# Teaching a nanobody to hold a bacterial helix pair

The target is a DUF4911 domain-containing protein from bacteria. Every structure and every binding effect described here is a computer prediction, not a laboratory measurement.

The target's sequence is: MEKTKRFIMSREGIGFFKAILESYEEVALLTVLDGKRGDIQVIFPVCFEETVDGIIADMARFGIAFQEVADV

The binder is a nanobody, a single antibody domain that grips with three loops, CDR1 to CDR3. Its starting sequence is: QVQLQESGGGLVQAGGSLRLSCAVSGSFRRIFIMDWYRQAPGKQRELVASLIHDGSTKYADSVKGRFTITRDNAKNTVYLQMNSLKPEDTAVYYCHAVVLTASGPPRLYDYWGQGTQVTVSS

Here is the predicted structure of the unmutated complex.
């Protein structure tokens, strides 16, 4: 079972997030929905939800700007 | 646990050059950011140079064109080449790193070195 989270994130933040996810195969897939807006989708197995949330929290702690937005 | 050790500081005349080194040791999966900060007496610590995981760099305006940050991945060492040094560059220089943990859930931590003194005489 997989979950999806959606964010508006800076270009720098997207690169950072991608680099973290690429260091761990099979945690999550990041897709850019609209590069100009920084609109991204992250898809991951439910067993990795806490891991994905932890990465997001760490990124915020180091000053990376983002806003989680609701899926439709 | 990660340790950062600076070296290469010292006394140099204005116009001279120094190269600072920061060796990173311990357990980590990847270094995401390596920074050099400095703190002069009576002043706040300020960012001098930053090297990000994608190879991009950022410099304080006061050091642009004079300082260069580079990395030797084989040695897990970052360098700050400081050219055309000025008395106002006198400070304690600190290495700072943001790293991804070696094992367990992905987490980011930051670490600081103890600093190395750079003194530029006129």
């Amino acid at each position: 079972m997989e979950k999806t989270k959606r964010f508006i994130m800076s270009r720098e933040g997207i690169g950072f997030f991608k680099a973290i996810l690429e260091s761990y195969e099979e945690v999550a897939l990041l897709t850019v929905l609209d590069g100009k807006r920084g609109d991204i989708q992250v898809i991951f197995p439910v067993c990795f939800e806490e891991t994905v949330d932890g990465i997001i929290a760490d990124m915020a702690r180091f000053g990376i700007a983002f806003q989680e937005v609701a899926d439709v | 646990q990660v340790q950062l050790q600076e070296s290469g500081g010292g006394l140099v005349q204005a116009g001279g050059s120094l190269r600072l080194s920061c060796a990173v040791s311990g357990s980590f999966r990847r270094i995401f950011i390596m920074d050099w900060y400095r703190q002069a007496p009576g002043k706040q610590r300020e960012l001098v140079a930053s090297l990000i995981h994608d190879g991009s760099t950022k410099y304080a305006d006061s050091v642009k064109g004079r300082f260069t940050i580079t990395r030797d991945n084989a040695k897990n060492t970052v360098y700050l080449q400081m050219n055309s040094l000025k008395p106002e560059d006198t400070a304690v220089y600190y290495c700072h790193a943001v790293v991804l943990t070696a094992s367990g859930p992905p987490r980011l931590y930051d670490y600081w070195g103890q600093g190395t003194q750079v003194t530029v005489s006129s």

Numbering runs sequentially along each chain. The target's site is mostly helical and greasy: Phe16, Ala19, Ile20, Ile55 and Phe62, with Tyr24 beside them. Charge sits around it too, in Glu22, Asp58 and Arg61. At the start, the binder's CDR3 does most of the work: Pro106 and Leu108 sit on the greasy surface, and Arg107 forms a salt bridge with the target's Asp58. CDR1 adds Arg29, Arg30, Phe32 and Ile33, and CDR2 adds His53.

Each step makes three changes to the reference, the best design so far.

## 1. Positions 53, 101 and 110

What if histidine 53 changes to phenylalanine, threonine 101 to leucine and aspartate 110 to lysine? Computed binding goes down sharply, and the reference stays. His53 rests on the target's Phe16, Thr101 bonds to Tyr24 through its backbone, and Asp110 lies against Phe62. With the changes, the model finds no placement it trusts. Lysine 110 may be one problem, since it brings positive charge near the target's Arg61.

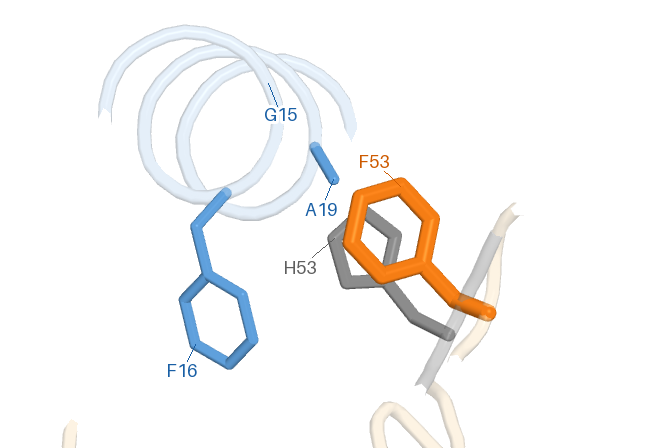
Histidine 53 to phenylalanine near the target's Gly15, Phe16 and Ala19, with the old side chain gray, the new one orange and the target blue. Each close-up shows one of several predicted models, with close polar atoms joined by dashes; the text follows the consensus of the predictions, so the two can differ.

## 2. Positions 29, 32 and 101

Can arginine 29 become methionine, phenylalanine 32 arginine and threonine 101 leucine? Computed binding again drops a long way, so the reference is kept. Arg29 hydrogen-bonds to the target's Tyr24, while Phe32 covers Phe16, Ala19 and Ile20. No reliable pose remains. Arginine 32 probably suits that greasy patch poorly, because it is charged, but the three changes are not separated.

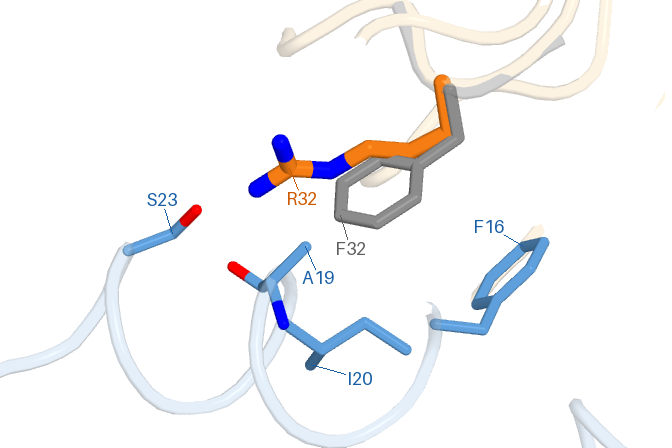
Phenylalanine 32 to arginine, laid onto the earlier design's pose, near the target's Phe16, Ala19, Ile20 and Ser23.

## 3. Positions 29, 30 and 106

How does the interface take arginine 29 to phenylalanine, arginine 30 to methionine and proline 106 to histidine? Badly: computed binding falls far, and the reference is unchanged. Both arginines make side-chain hydrogen bonds, Arg29 to the target's Tyr24 and Arg30 to the backbone of Ala19. Pro106 nestles against Tyr24, Thr51 and Ile55. The prediction loses its footing, perhaps partly because histidine is bulkier than the compact proline.

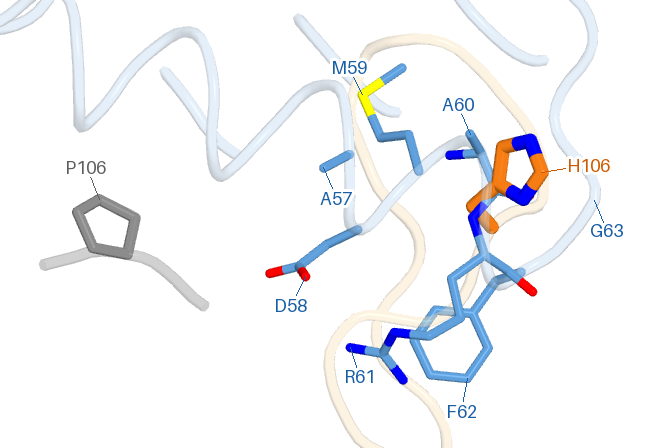
Proline 106 to histidine, laid onto the earlier design's pose, with the target's Asp58, Arg61 and Phe62 among the residues drawn.

## 4. Positions 29, 53 and 110

What do arginine 29 to isoleucine, histidine 53 to glutamine and aspartate 110 to asparagine do together? They send computed binding down by a large margin, and the reference holds. The model can no longer place the binder with confidence, so the old contacts of Arg29 with Tyr24, His53 with Phe16 and Asp110 with Phe62 cannot be counted on. Isoleucine 29 has no side-chain group to replace arginine's hydrogen bond, which may contribute.

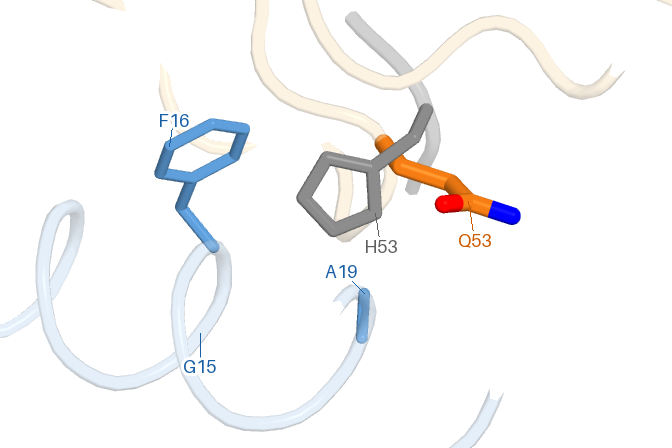
Histidine 53 to glutamine near the target's Gly15, Phe16 and Ala19.

## 5. Positions 29, 105 and 107

Suppose arginine 29 becomes aspartate, proline 105 isoleucine and arginine 107 tyrosine. Does the design cope? Computed binding goes down heavily, and the reference remains. Pro105 has only a marginal contact with the target's Thr51, but Arg107 pairs its positive charge with Asp58. Tyrosine is neutral and cannot form that salt bridge, a likely part of the loss. The new pose is not trustworthy enough to say more.

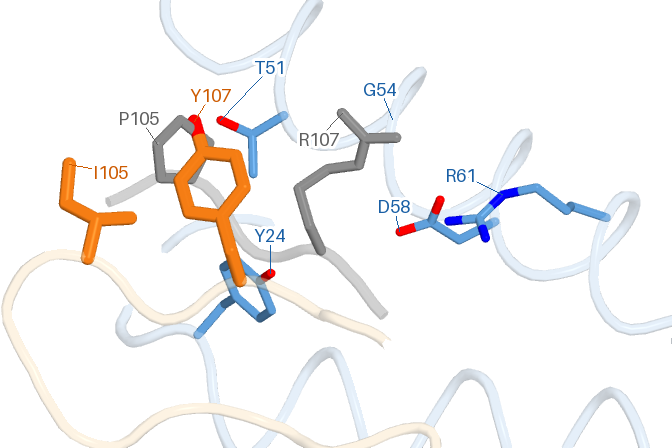
Arginine 107 to tyrosine and proline 105 to isoleucine near the target's Tyr24, Thr51, Gly54, Asp58 and Arg61.

## 6. Positions 30, 100 and 109

Would arginine 30 to lysine, leucine 100 to arginine and tyrosine 109 to isoleucine be tolerated? Computed binding goes down, clearly though less drastically than in the steps above, and the reference stands. Leu100 lies on the target's Tyr24, and Tyr109 only grazes Phe62. The model offers no dependable pose. Arginine 100 swaps a greasy side chain for a charged one, which may cost more than the milder lysine change.

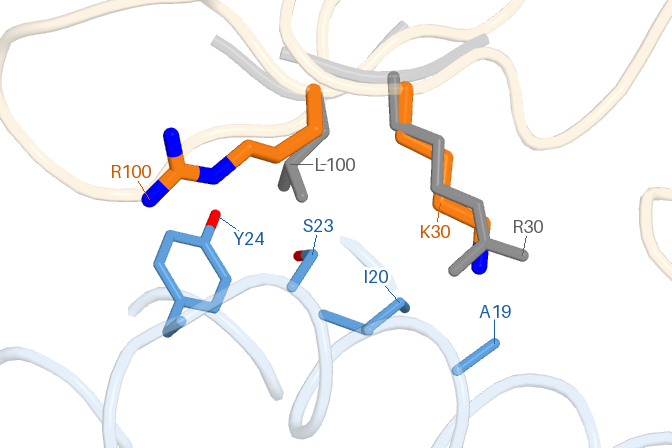
Leucine 100 to arginine and arginine 30 to lysine near the target's Ala19, Ile20, Ser23 and Tyr24.

## 7. Positions 32, 101 and 105

What follows from phenylalanine 32 to methionine, threonine 101 to serine and proline 105 to glycine? Computed binding goes up, and this design becomes the new reference. Methionine 32 keeps Phe16 but gives up Ala19 and Ile20. Serine 101 retains the backbone hydrogen bond to Tyr24, and glycine 105 just brushes Tyr24 instead of Thr51. These contacts do not explain the gain, and its source among the three is unknown.

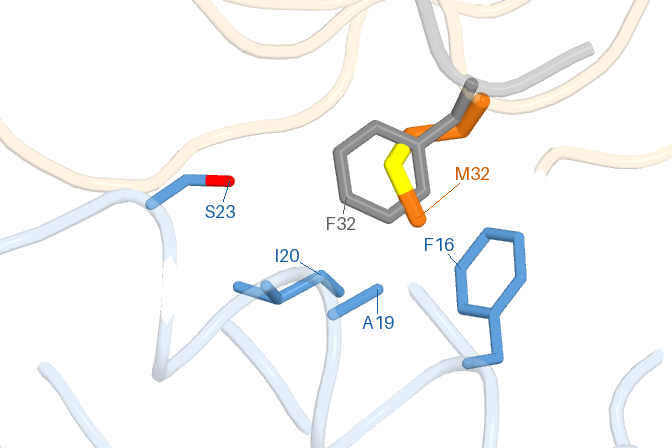
Phenylalanine 32 to methionine near the target's Phe16, Ala19, Ile20 and Ser23.

## 8. Positions 29, 98 and 100

Can the new reference take arginine 29 to serine, valine 98 to proline and leucine 100 to glycine? Computed binding collapses, and the reference is retained. Here Arg29 bonds to the backbone of the target's Ser23, Val98 sits on Phe62, and Leu100 reaches both Ile20 and Tyr24. None of this survives in a pose the model trusts. Glycine 100 has no side chain to cover that greasy surface, a plausible factor.

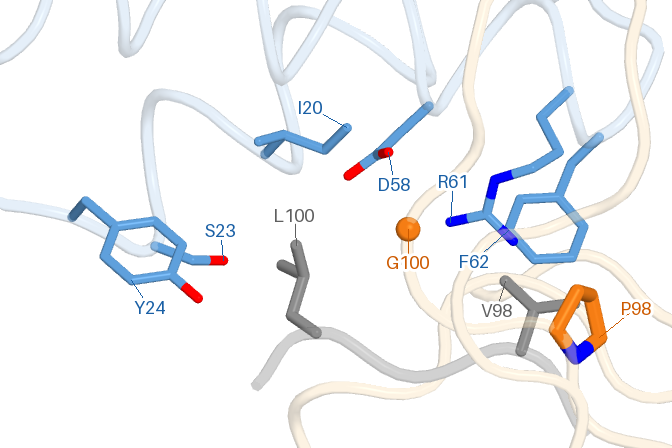
Leucine 100 to glycine and valine 98 to proline, laid onto the earlier design's pose, near the target's Ile20, Tyr24, Asp58 and Phe62.

## 9. Positions 98, 106 and 107

What if valine 98 becomes phenylalanine, proline 106 methionine and arginine 107 aspartate? Computed binding goes down steeply, leaving the reference in place. The first two stay greasy, facing the target's Phe62 and the Tyr24, Thr51 and Ile55 pocket. Aspartate 107 instead puts negative charge opposite the target's Asp58, where a salt bridge used to be. Repulsion there is a reasonable suspect for the lost pose.

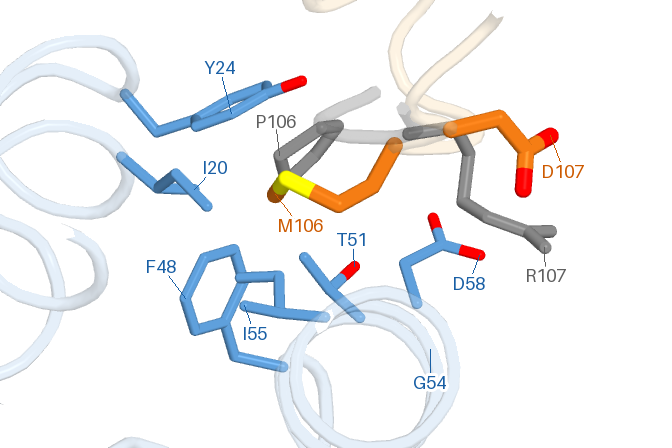
Proline 106 to methionine and arginine 107 to aspartate near the target's Tyr24, Thr51, Ile55 and Asp58.

## 10. Positions 30, 33 and 100

Do arginine 30 to tyrosine, isoleucine 33 to leucine and leucine 100 to methionine matter much? Computed binding says so, with a large fall, and the reference does not move. Arg30 has only slight contact with the target's Ala19 and Ser23, Ile33 rests on Phe16, and Leu100 on Ile20 and Tyr24. Two of the changes swap one greasy side chain for another, so the contacts do not explain why the pose becomes unreliable.

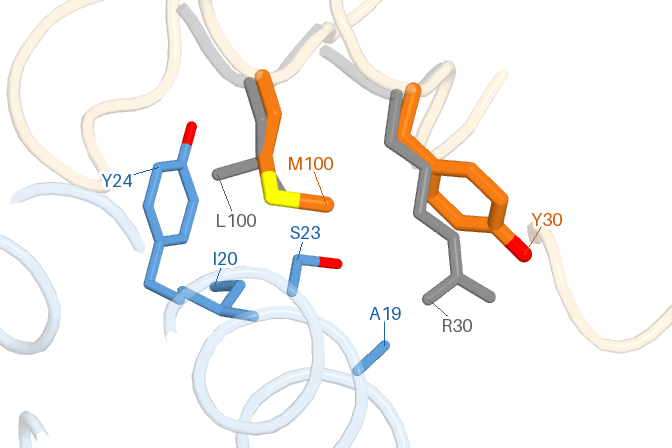
Leucine 100 to methionine and arginine 30 to tyrosine near the target's Ala19, Ile20, Ser23 and Tyr24.

## 11. Positions 32, 101 and 105

What happens with methionine 32 to phenylalanine, serine 101 to threonine and glycine 105 to isoleucine? Computed binding goes down by a wide margin, and the reference keeps its place. Yet the pose is clear: phenylalanine 32 regains the target's Ala19 and Ile20, and threonine 101 adds a side-chain hydrogen bond to Tyr24. His53 loses Ala19 and Leu100 loses Ile20. Those losses look too small to account for the fall, a reminder that more contacts at one position need not mean better predicted binding.

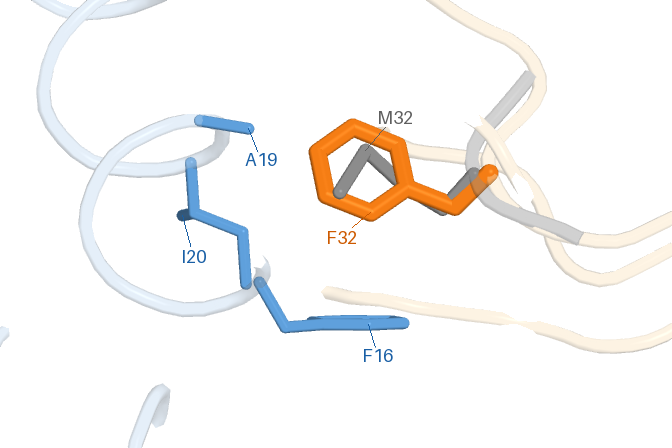
Methionine 32 to phenylalanine near the target's Phe16, Ala19 and Ile20.

## 12. Positions 29, 32 and 106

How about arginine 29 to phenylalanine, methionine 32 to leucine and proline 106 to phenylalanine? Computed binding drops severely, and the reference carries on. Methionine 32 touches the target's Phe16, and leucine is greasy too, so that change looks mild on paper. Phenylalanine 29 cannot replace arginine's side-chain hydrogen bond to the backbone of Ser23, which may hurt. With no firm pose, the shares cannot be divided.

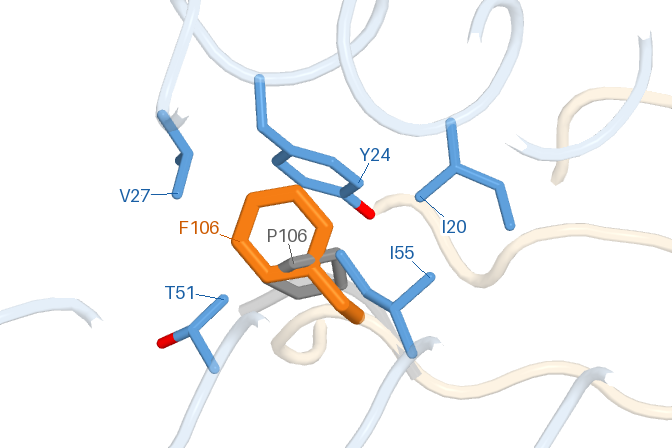
Proline 106 to phenylalanine near the target's Ile20, Tyr24, Val27, Thr51 and Ile55.

## 13. Positions 53, 106 and 110

Does histidine 53 to glycine, proline 106 to phenylalanine and aspartate 110 to glutamate fare differently? Computed binding goes down plainly, and the reference persists. This time the pose is readable. Phenylalanine 106 keeps proline's contacts and adds the target's Val27, glutamate 110 stays on Phe62, and Ile52 gains Phe16. Glycine 53, lacking a side chain, loses His53's contacts with Gly15, Phe16 and Ala19 and its hydrogen bond to Phe16's backbone, the likeliest cost visible.

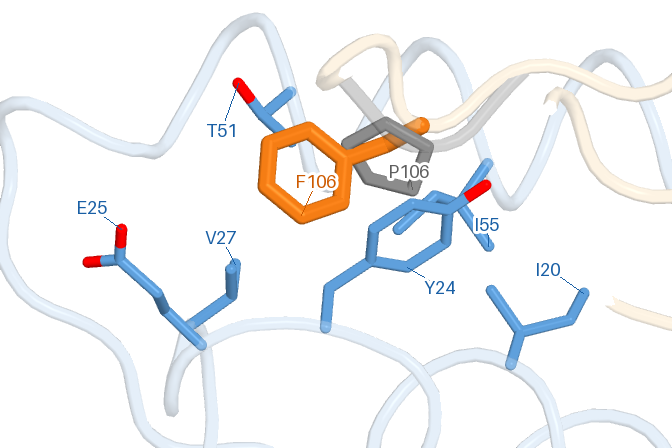
Proline 106 to phenylalanine near the target's Ile20, Tyr24, Val27, Thr51 and Ile55.

## 14. Positions 56, 100 and 104

What do serine 56 to asparagine, leucine 100 to valine and glycine 104 to arginine bring? Computed binding goes up, and the design becomes the reference. Valine 100 still covers the target's Ile20 and Tyr24. Asparagine 56 and arginine 104 make only faint contact, with Glu12 and Tyr24. Elsewhere, Arg30 gains Ala19 and a salt bridge with Glu22, an attraction of opposite charges that may help.

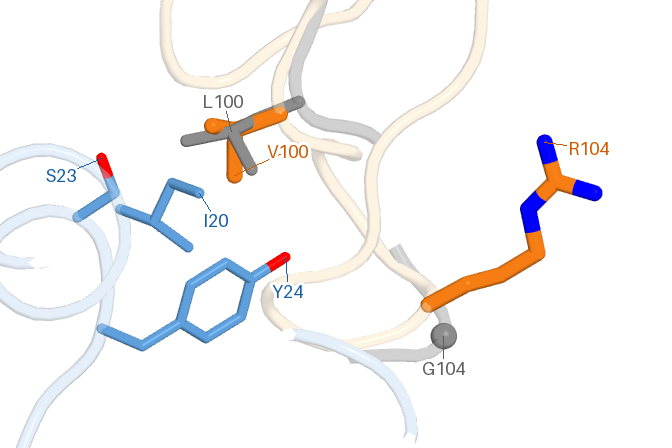
Leucine 100 to valine and glycine 104 to arginine near the target's Ile20, Ser23 and Tyr24.

## 15. Positions 55, 109 and 110

And glycine 55 to serine, tyrosine 109 to glutamate and aspartate 110 to glutamate? Computed binding goes up again, and the reference passes to this design. Serine 55 touches nothing, glutamate 109 gives up a faint contact with the target's Phe62, and glutamate 110 keeps Phe62. Ile52 gains Phe16, but Arg30 loses its salt bridge with Glu22. The contacts do not settle the reason; extra negative charge near the target's Arg61 may be favorable.

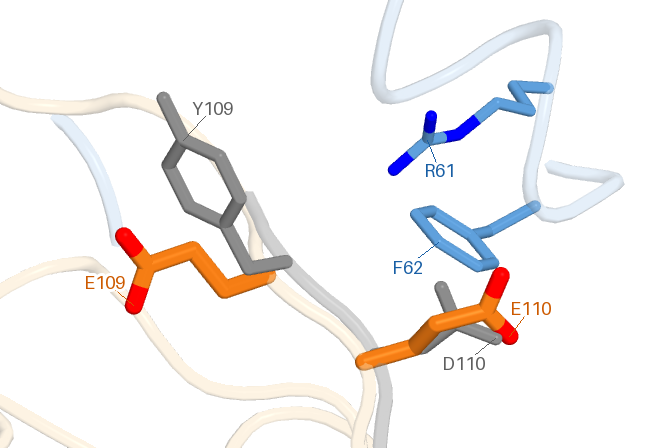
Aspartate 110 to glutamate and tyrosine 109 to glutamate near the target's Arg61 and Phe62.

## 16. Positions 53, 98 and 104

Finally, can histidine 53 become asparagine, valine 98 glutamate and arginine 104 lysine? Computed binding goes down dramatically, and the reference stays. His53 rests on the target's Ala19, Val98 on Phe62, and Arg104 barely meets Tyr24. The model has no convincing pose for the changed design. Glutamate 98 places a charge against greasy Phe62, a likely contributor, whereas lysine 104 at least preserves arginine's charge.

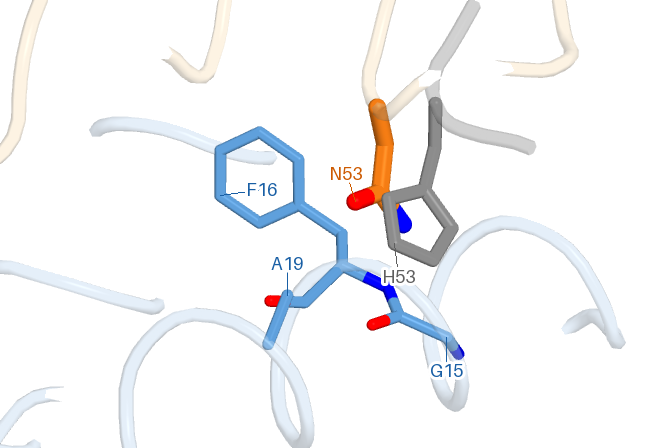
Histidine 53 to asparagine near the target's Gly15, Phe16 and Ala19.

## The design that comes out best

The design from step 15 is the overall best, with computed binding far above the start and a confident predicted interface. Its sequence is: QVQLQESGGGLVQAGGSLRLSCAVSGSFRRIMIMDWYRQAPGKQRELVASLIHDSNTKYADSVKGRFTITRDNAKNTVYLQMNSLKPEDTAVYYCHAVVVSASRGPRLEEYWGQGTQVTVSS

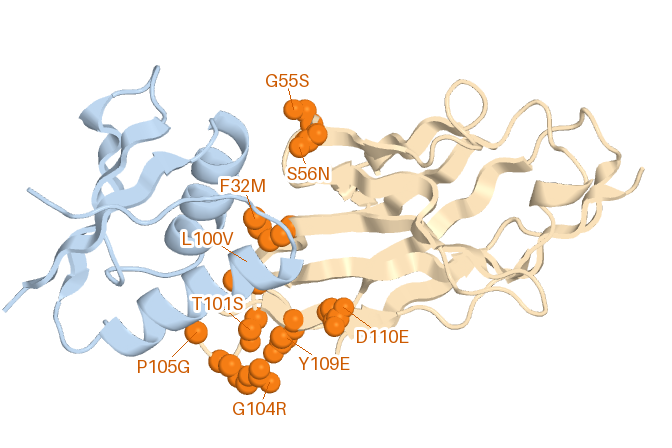
The whole final complex, target pale blue and binder pale orange, with the side chains that differ from the start as orange spheres.

## What this target wants from a binder

The predictions favor a greasy core with a few well-placed charges. In CDR3, that means valine at 98 and 100, a compact proline at 106 and leucine at 108, which was never changed, set against the target's Phe16, Ile20, Tyr24, Ile55 and Phe62. Methionine 32 and Ile33 add to this from CDR1.

Arg107 suits the target's Asp58; neutral and negative replacements both came with large losses. Arg29 is worth keeping for its hydrogen bond, as all its replacements sat in failing combinations. So did those of Arg30 and His53. An acidic residue fits at 110, where lysine and asparagine appeared only in declines. Position 101 serves through its backbone, and serine there is compatible with a gain.

The predictions advise against charge at 32, 98 or 100, and against bulk at 106. These are leanings, not proofs: changes always came in threes, so no single one has been shown to help or harm alone.